# Antibody contacts along a helical face of a STAS/SEC14 domain

A tryptophan, set in a helix among acidic and aliphatic side chains, marks the site on the STAS/SEC14 domain-containing protein from Bacteroidota. The binder is an antibody Fv, with its heavy chain (HC) and light chain (LC) each numbered sequentially. All structures and outcomes here come from computation, not from measurement.

Target: MKFNTKNNLDRVICKTEYQEENNWIFCDWEGYANVDAIKSWGLDFTDLVKKTKCPYLLNDDSKSTGPWTQAMDWIESVLIPKVIEAGLKYYAHVVSQNTFSEMSAKELNMNIGGHLEMATFKTVEEAKEWLKSKQA

Starting design: VH: EVQLVQSGAEVKKPGASVKVSCKASGYISSIFRTHWVRQAPGQGLEWIGGIYPFFGEAKYRRKFQGRVTMTADTSTSTVYMELSSLRSEDTAVYYCTRANVGRLGGALAYWGQGTLVTVSS VL: DVQVTQSPSSLSASVGDRVTITCRSSQSLLFDDDIDFLSWYLHKPGKAPQLLIYGAKNRASGVPDRFSGSGSGTDFTLTISSLQPEDFATYYCLQTFDSLLTFGQGTKVEIK

Computed backbone of the complex, before any changes:
Amino acid sequence: MKFNTKNNLDRVICKTEYQEENNWIFCDWEGYANVDAIKSWGLDFTDLVKKTKCPYLLNDDSKSTGPWTQAMDWIESVLIPKVIEAGLKYYAHVVSQNTFSEMSAKELNMNIGGHLEMATFKTVEEAKEWLKSKQA
Amino acid sequence: EVQLVQSGAEVKKPGASVKVSCKASGYISSIFRTHWVRQAPGQGLEWIGGIYPFFGEAKYRRKFQGRVTMTADTSTSTVYMELSSLRSEDTAVYYCTRANVGRLGGALAYWGQGTLVTVSS
Amino acid sequence: DVQVTQSPSSLSASVGDRVTITCRSSQSLLFDDDIDFLSWYLHKPGKAPQLLIYGAKNRASGVPDRFSGSGSGTDFTLTISSLQPEDFATYYCLQTFDSLLTFGQGTKVEIK
Repeated sequence: MKFNTKNNLDRVICKTEYQEENNWIFCDWEGYANVDAIKSWGLDFTDLVKKTKCPYLLNDDSKSTGPWTQAMDWIESVLIPKVIEAGLKYYAHVVSQNTFSEMSAKELNMNIGGHLEMATFKTVEEAKEWLKSKQA
Repeated sequence: EVQLVQSGAEVKKPGASVKVSCKASGYISSIFRTHWVRQAPGQGLEWIGGIYPFFGEAKYRRKFQGRVTMTADTSTSTVYMELSSLRSEDTAVYYCTRANVGRLGGALAYWGQGTLVTVSS
Repeated sequence: DVQVTQSPSSLSASVGDRVTITCRSSQSLLFDDDIDFLSWYLHKPGKAPQLLIYGAKNRASGVPDRFSGSGSGTDFTLTISSLQPEDFATYYCLQTFDSLLTFGQGTKVEIK
């Protein structure tokens, strides 16, 4: 199962796929994601979690320039509750180089309400290792 | 359990500044907003602004724009609200508050105990 | 900006009465035909506000069954089915649809 998300200029800015062989959903972001595109992705992603029952997200945001802070109100109030209800449990986020340099060590791992564990990484390889450790 | 613990009561003169702290315990969600709400005597609840502690990004009600600054120290899980050019009308109880991120709609589930700021000449 | 207006400003009621408080928004608070960004709070002097209802209709943990929320879009109601002595307080609605949050002006409920 897979889907693509386009920005307001009709360019594909995220490719989302359930990778059955790895048992995680992989999101590959590239370019500029406007707020409406992020919301559209979030709703489609929530549906994919429900359909696959996959509790693992590998989110590669390393090539993105999107306005994620502008979407944070919606992410906090809508997306996070919906994905928790859908059964997501582990969220590995690969950040852009600039975003990662601004993060404190404290923000690398967090638990949201005891239901969703979120961690951030410099590289996809580190994120994959982390997800594999949760699958054991 | 999530707790928000605020700094103690303050007495200030008109024209001064006050800085109120809010320390979170029981979770590490610094990427989500902490809000500040006040109630002056005889008045209702008034939202002042909110900050995303991790990003250092804040938004304020226009009435407070230019007088309020919200900052965060993520290493201590603490946010601050500084209100400058204090007037007698700023006498109020100030609350920090956060949503339960596991619930839809962004409702403010967690509240600090409140900090009384008294501005008197 | 999103405005929310409560009615009435105050009311007096007896223990056991059914009380209704309304909140009207200047624009729809409904997202995706699913979520209303409206919540209700109880506030007593000397205490922090207490969340009663979230998402217009959902009772927060530990809130008694006599409190219920209804409505959608622009019109919302908080109902206390049988008023108790501890329910005299000021009640507020809050919109969280906009990044600039707005409380209603409050409704003071007084026991006769």

Each variant is made from, and compared with, the best design so far, called the parent.

## The central helix and its flanks

In HC V101K/LC S99R, the original valine rests against target Glu76, Ile80 and Ile112, while the serine only grazes target Asp73. The variant is expected to be a much weaker binder. It has no reliable pose, although a charge beside the target isoleucines is a plausible liability.

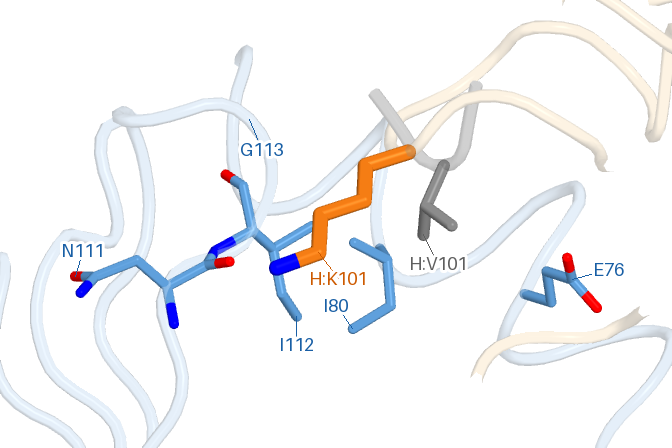
HC V101K is overlaid on the parent pose, with the old side chain gray, the new one orange, and target Glu76, Ile80 and Ile112 blue. The close-ups each come from a single predicted structure, whose polar contacts are dashed; the text follows the consensus of the predictions, so the two can differ.

HC R33S/LC F31R replaces an arginine that forms a salt bridge with target Asp73 and a backbone hydrogen bond to Glu76, along with a phenylalanine lying against target Trp74 and Val78. The predicted effect is strongly negative. The placement is uncertain, and losing either the charge pair or the aromatic packing could be responsible.

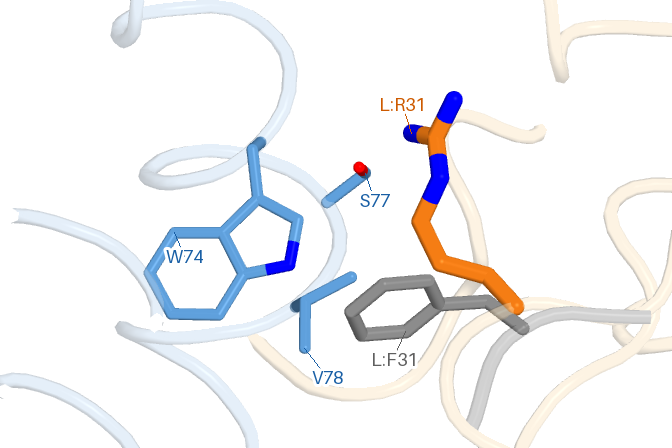
LC F31R is overlaid on the parent pose beside target Trp74, Ser77 and Val78.

HC F32D/E57K/L104W alters each heavy-chain loop. HC Phe32 contacts target Met72, Glu76, Ile80 and Ile112; HC Glu57 hydrogen-bonds to target Thr69; and HC Leu104 meets target Val78, Pro81 and Lys82. The variant underperforms badly in silico and yields no dependable complex. An aspartate near target Glu76 may be repelled, but the mutations cannot be separated.

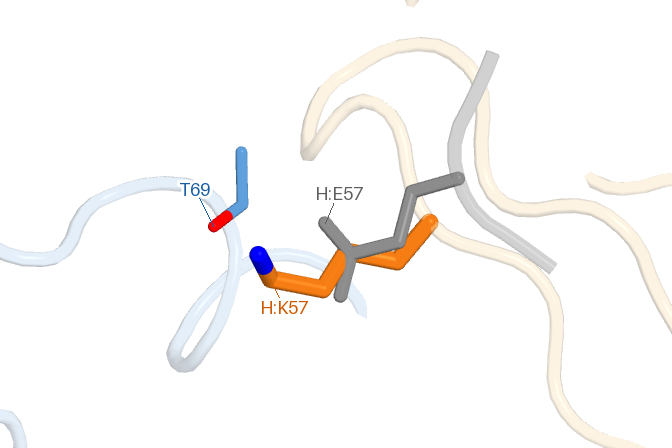
HC E57K is overlaid on the parent pose near target Thr69.

## The third hypervariable loops and their neighbors

HC R103Y/LC F97L changes an arginine that brushes target Ser77 and Pro81 and a phenylalanine with no persistent target contact. The predicted effect is neutral, and the parent is retained. The tyrosine remains marginal and the leucine stays out of contact, suggesting tolerant positions. Elsewhere, HC Ser75 loses its backbone hydrogen bond to target Lys106, and HC Leu104 leaves target Lys82.

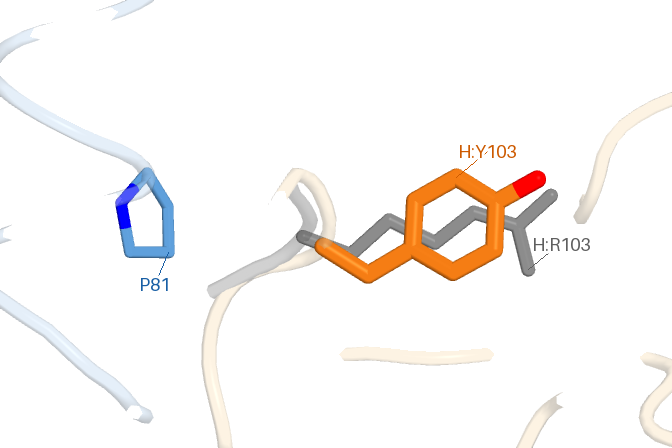
HC R103Y is shown beside target Pro81.

HC Y52P/HC V101E/LC D34E replaces the valine next to target Ile80 and Ile112, a tyrosine that covers target Met72 and hydrogen-bonds to Asp73, and an aspartate paired with target Lys82. The combination is expected to hurt greatly, and no credible pose emerges. Proline may distort its loop, and glutamate probably suits the isoleucine patch poorly.

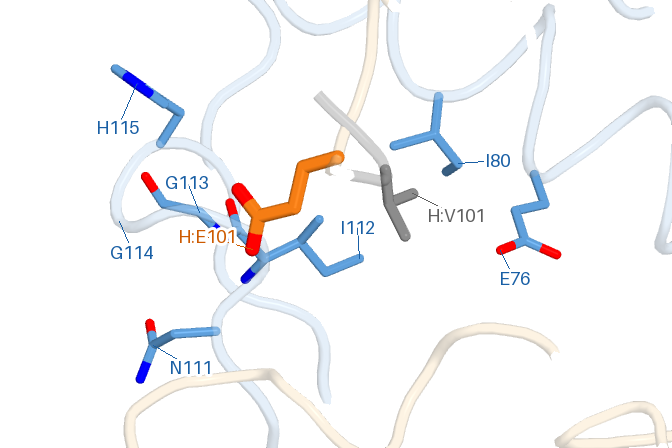
HC V101E is overlaid on the parent pose among target Glu76, Ile80, Ile112 and His115.

HC V101N/G105Q/G106S changes the same valine and two glycines. HC Gly105 shares a backbone-to-backbone hydrogen bond with target Ser77, which HC Gly106 merely skims. A much weaker binder is expected. The new contacts cannot be assigned, but added side chains may obstruct the loop's close approach to the helix.

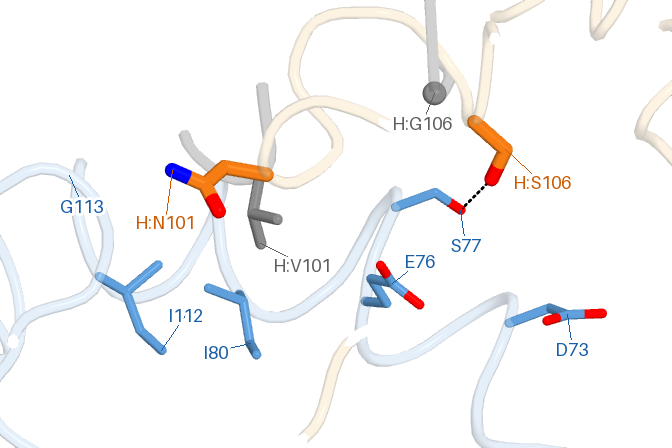
HC V101N/G106S is shown with target Glu76, Ser77, Ile80 and Ile112.

HC R33D/V101A/R103L reverses the charge facing target Asp73, shortens the valine against target Ile80 and Ile112, and replaces the peripheral arginine near target Pro81. In silico it underperforms by a wide margin, without a settled pose. Repulsion between acids and reduced nonpolar packing are both reasonable explanations.

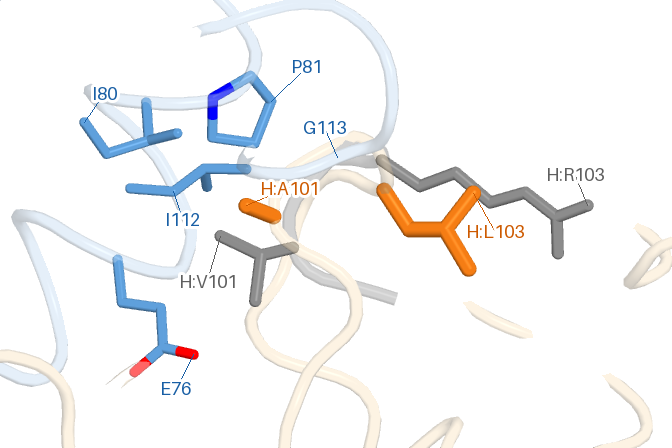
HC V101A/R103L is shown with target Glu76, Ile80, Pro81 and Ile112.

## Around target Asp73 and Glu76

HC Y52H/A99I exchanges the tyrosine at target Met72 and Asp73 and an alanine just within reach of target Glu76. The predicted effect is large and negative. The pose shifts, and HC His52 keeps the Met72 contact but not the hydrogen bonds to Asp73, while HC Ile99 hardly engages. HC Phe32 also loses target Met72 and Ile80, and HC Phe54 loses target Glu107. Missing hydrogen bonds or added bulk could underlie the displacement.

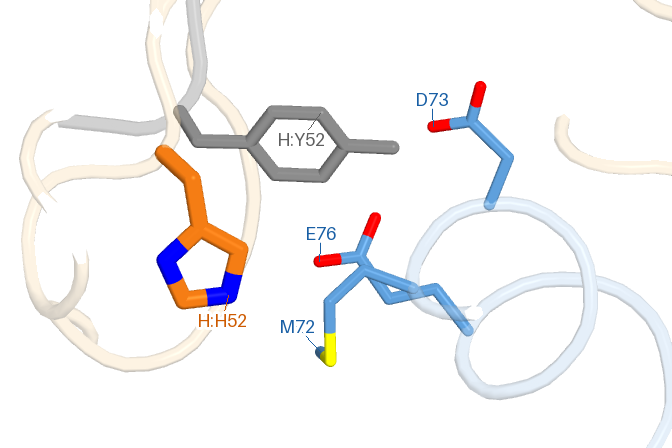
HC Y52H is shown with target Met72, Asp73 and Glu76.

In HC R33K/F54W/A99F, the original residues respectively pair with target Asp73, lean on target Met103 and Glu107, and graze target Glu76. The mutations are expected to hurt severely, leaving no trustworthy pose. Crowding at HC position 99 would fit both this result and the isoleucine variant, though neither isolates it.

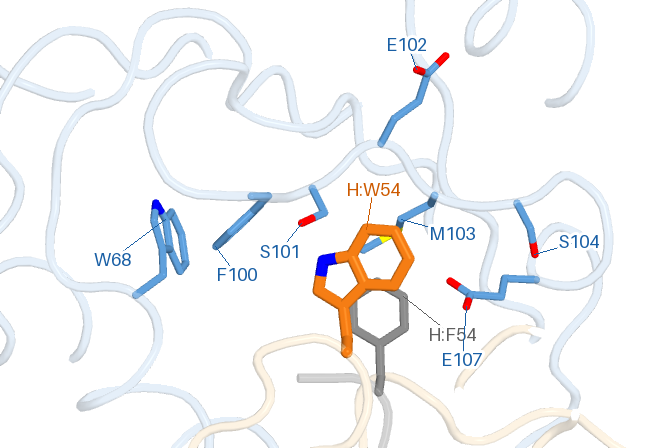
HC F54W is shown with target Trp68, Phe100, Met103 and Glu107.

HC R33K/G105S changes the arginine at target Asp73 and the glycine bonded to target Ser77. This variant is expected to be a weaker binder. Lysine preserves the arginine's salt bridge and backbone bond, whereas serine loses the bond to Ser77, making the glycine mutation the likelier cause. Other binder residues gain contacts with target Met110 and Glu107 but lose contacts with Lys82, Lys106 and Glu107.

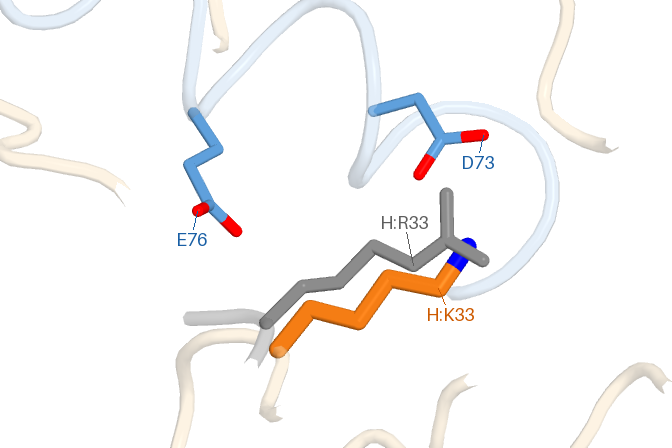
HC R33K is shown with target Asp73 and Glu76.

HC F32L/Y52R/L104V replaces the phenylalanine spanning target Met72, Glu76, Ile80 and Ile112, the tyrosine bonded to target Asp73, and the leucine over target Val78, Pro81 and Lys82. It outperforms the parent in silico and is carried forward. HC Arg52 forms salt bridges with target Asp73 and Glu76, lies against Met72 and hydrogen-bonds to its backbone. HC Leu32 retains only target Glu76, and HC Val104 only target Pro81. HC Lys59 now also pairs with target Asp73, and HC Tyr27 reaches target Gly113. Better charge complementarity probably outweighs the reduced packing, although no mutation is tested alone.

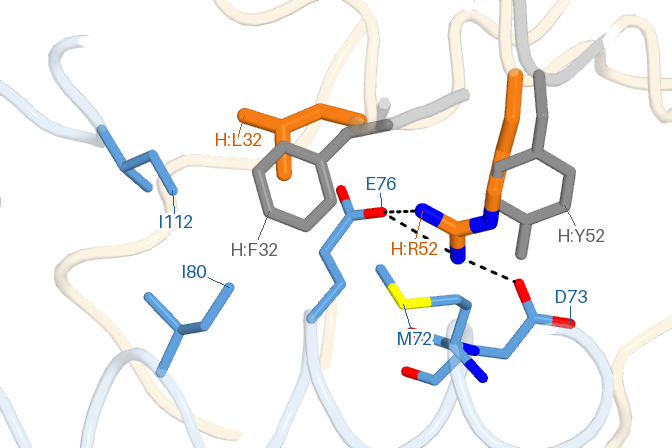
HC F32L/Y52R is shown with target Met72, Asp73, Glu76, Ile80 and Ile112.

HC L32Y/F55S changes the leucine on target Glu76 and a phenylalanine against target Thr69 and Met72. Predicted binding is essentially unchanged, so the parent stays. HC Tyr32 contacts target Glu76 and Ile80 and hydrogen-bonds to the Glu76 backbone, while HC Ser55 makes no lasting contact. Nearby binder residues gain packing, but HC Arg52 loses its bond to target Met72 and HC Val101 leaves target Ile80. The gains and losses may cancel.

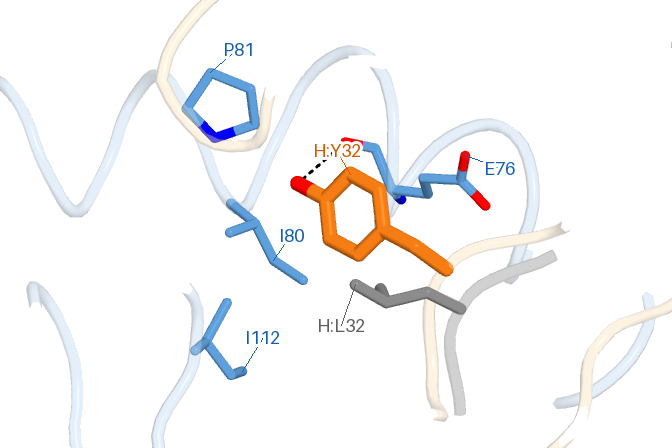
HC L32Y is shown with target Glu76, Ile80, Pro81 and Ile112.

## The edges at target His115 and Trp74

HC G102A/LC S99G alters residues that lightly touch target Pro81 and Asp73, respectively. The pair is expected to help, and this variant becomes the parent. The methyl group of HC Ala102 sits against target His115, while LC Gly99 remains marginal. The added packing is a plausible source of the gain, but the LC mutation may contribute.

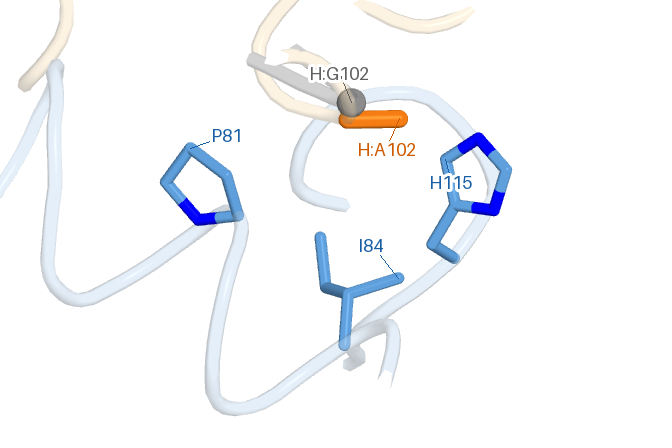
HC G102A is shown with target Pro81, Ile84 and His115.

HC R33H/LC F31L replaces the arginine paired with target Asp73 and the ring against target Trp74 and Val78. The predicted effect is negative. Histidine hydrogen-bonds to target Glu76 but lacks the salt bridge, and leucine scarcely reaches the ring's former partners. Either loss could explain the result.

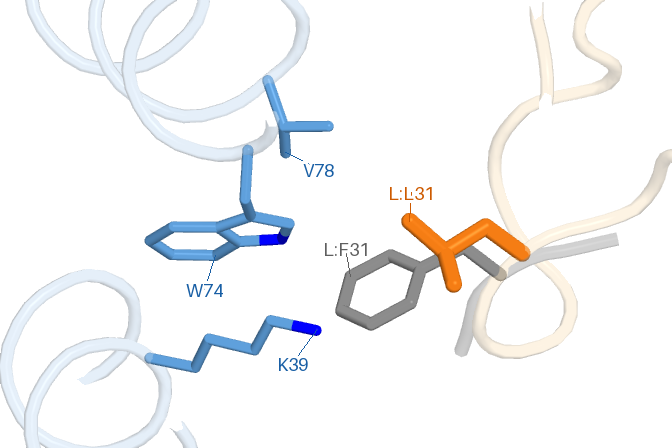
LC F31L is shown with target Lys39, Trp74 and Val78.

## The whole interface

The best design carries HC F32L/Y52R/G102A/L104V and LC S99G, and it is expected to be a much stronger binder than the starting design. Its interface is predicted with confidence.

Final design: VH: EVQLVQSGAEVKKPGASVKVSCKASGYISSILRTHWVRQAPGQGLEWIGGIRPFFGEAKYRRKFQGRVTMTADTSTSTVYMELSSLRSEDTAVYYCTRANVARVGGALAYWGQGTLVTVSS VL: DVQVTQSPSSLSASVGDRVTITCRSSQSLLFDDDIDFLSWYLHKPGKAPQLLIYGAKNRASGVPDRFSGSGSGTDFTLTISSLQPEDFATYYCLQTFDGLLTFGQGTKVEIK

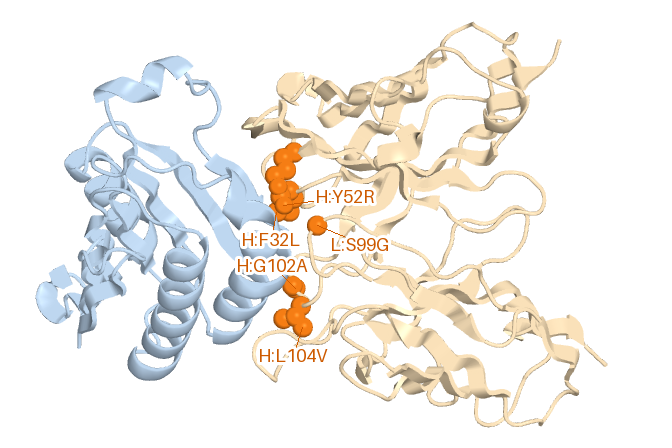
The final complex shows the target in pale blue and the binder in pale orange, with side chains that differ from the start as orange spheres.

The predictions favor positive charge facing target Asp73 and Glu76, supplied by HC Arg33, Arg52 and Lys59. Beside this, they favor compact nonpolar side chains: HC Val101 on target Ile80 and Ile112, HC Ala102 on target His115, and HC Val104 on target Pro81. Glycine at HC 105 preserves the backbone bond to target Ser77. On the other flank, aromatic LC Phe31 covers target Trp74 and Val78, and acidic LC Asp34 pairs with target Lys82.

Because every variant combines mutations, preferences at single positions remain inferences. With that limit, the predictions argue against replacing HC Arg33 or LC Phe31, putting charged, polar or smaller residues at HC 101, placing an acid at HC 32, or adding bulk at HC 99 or 105.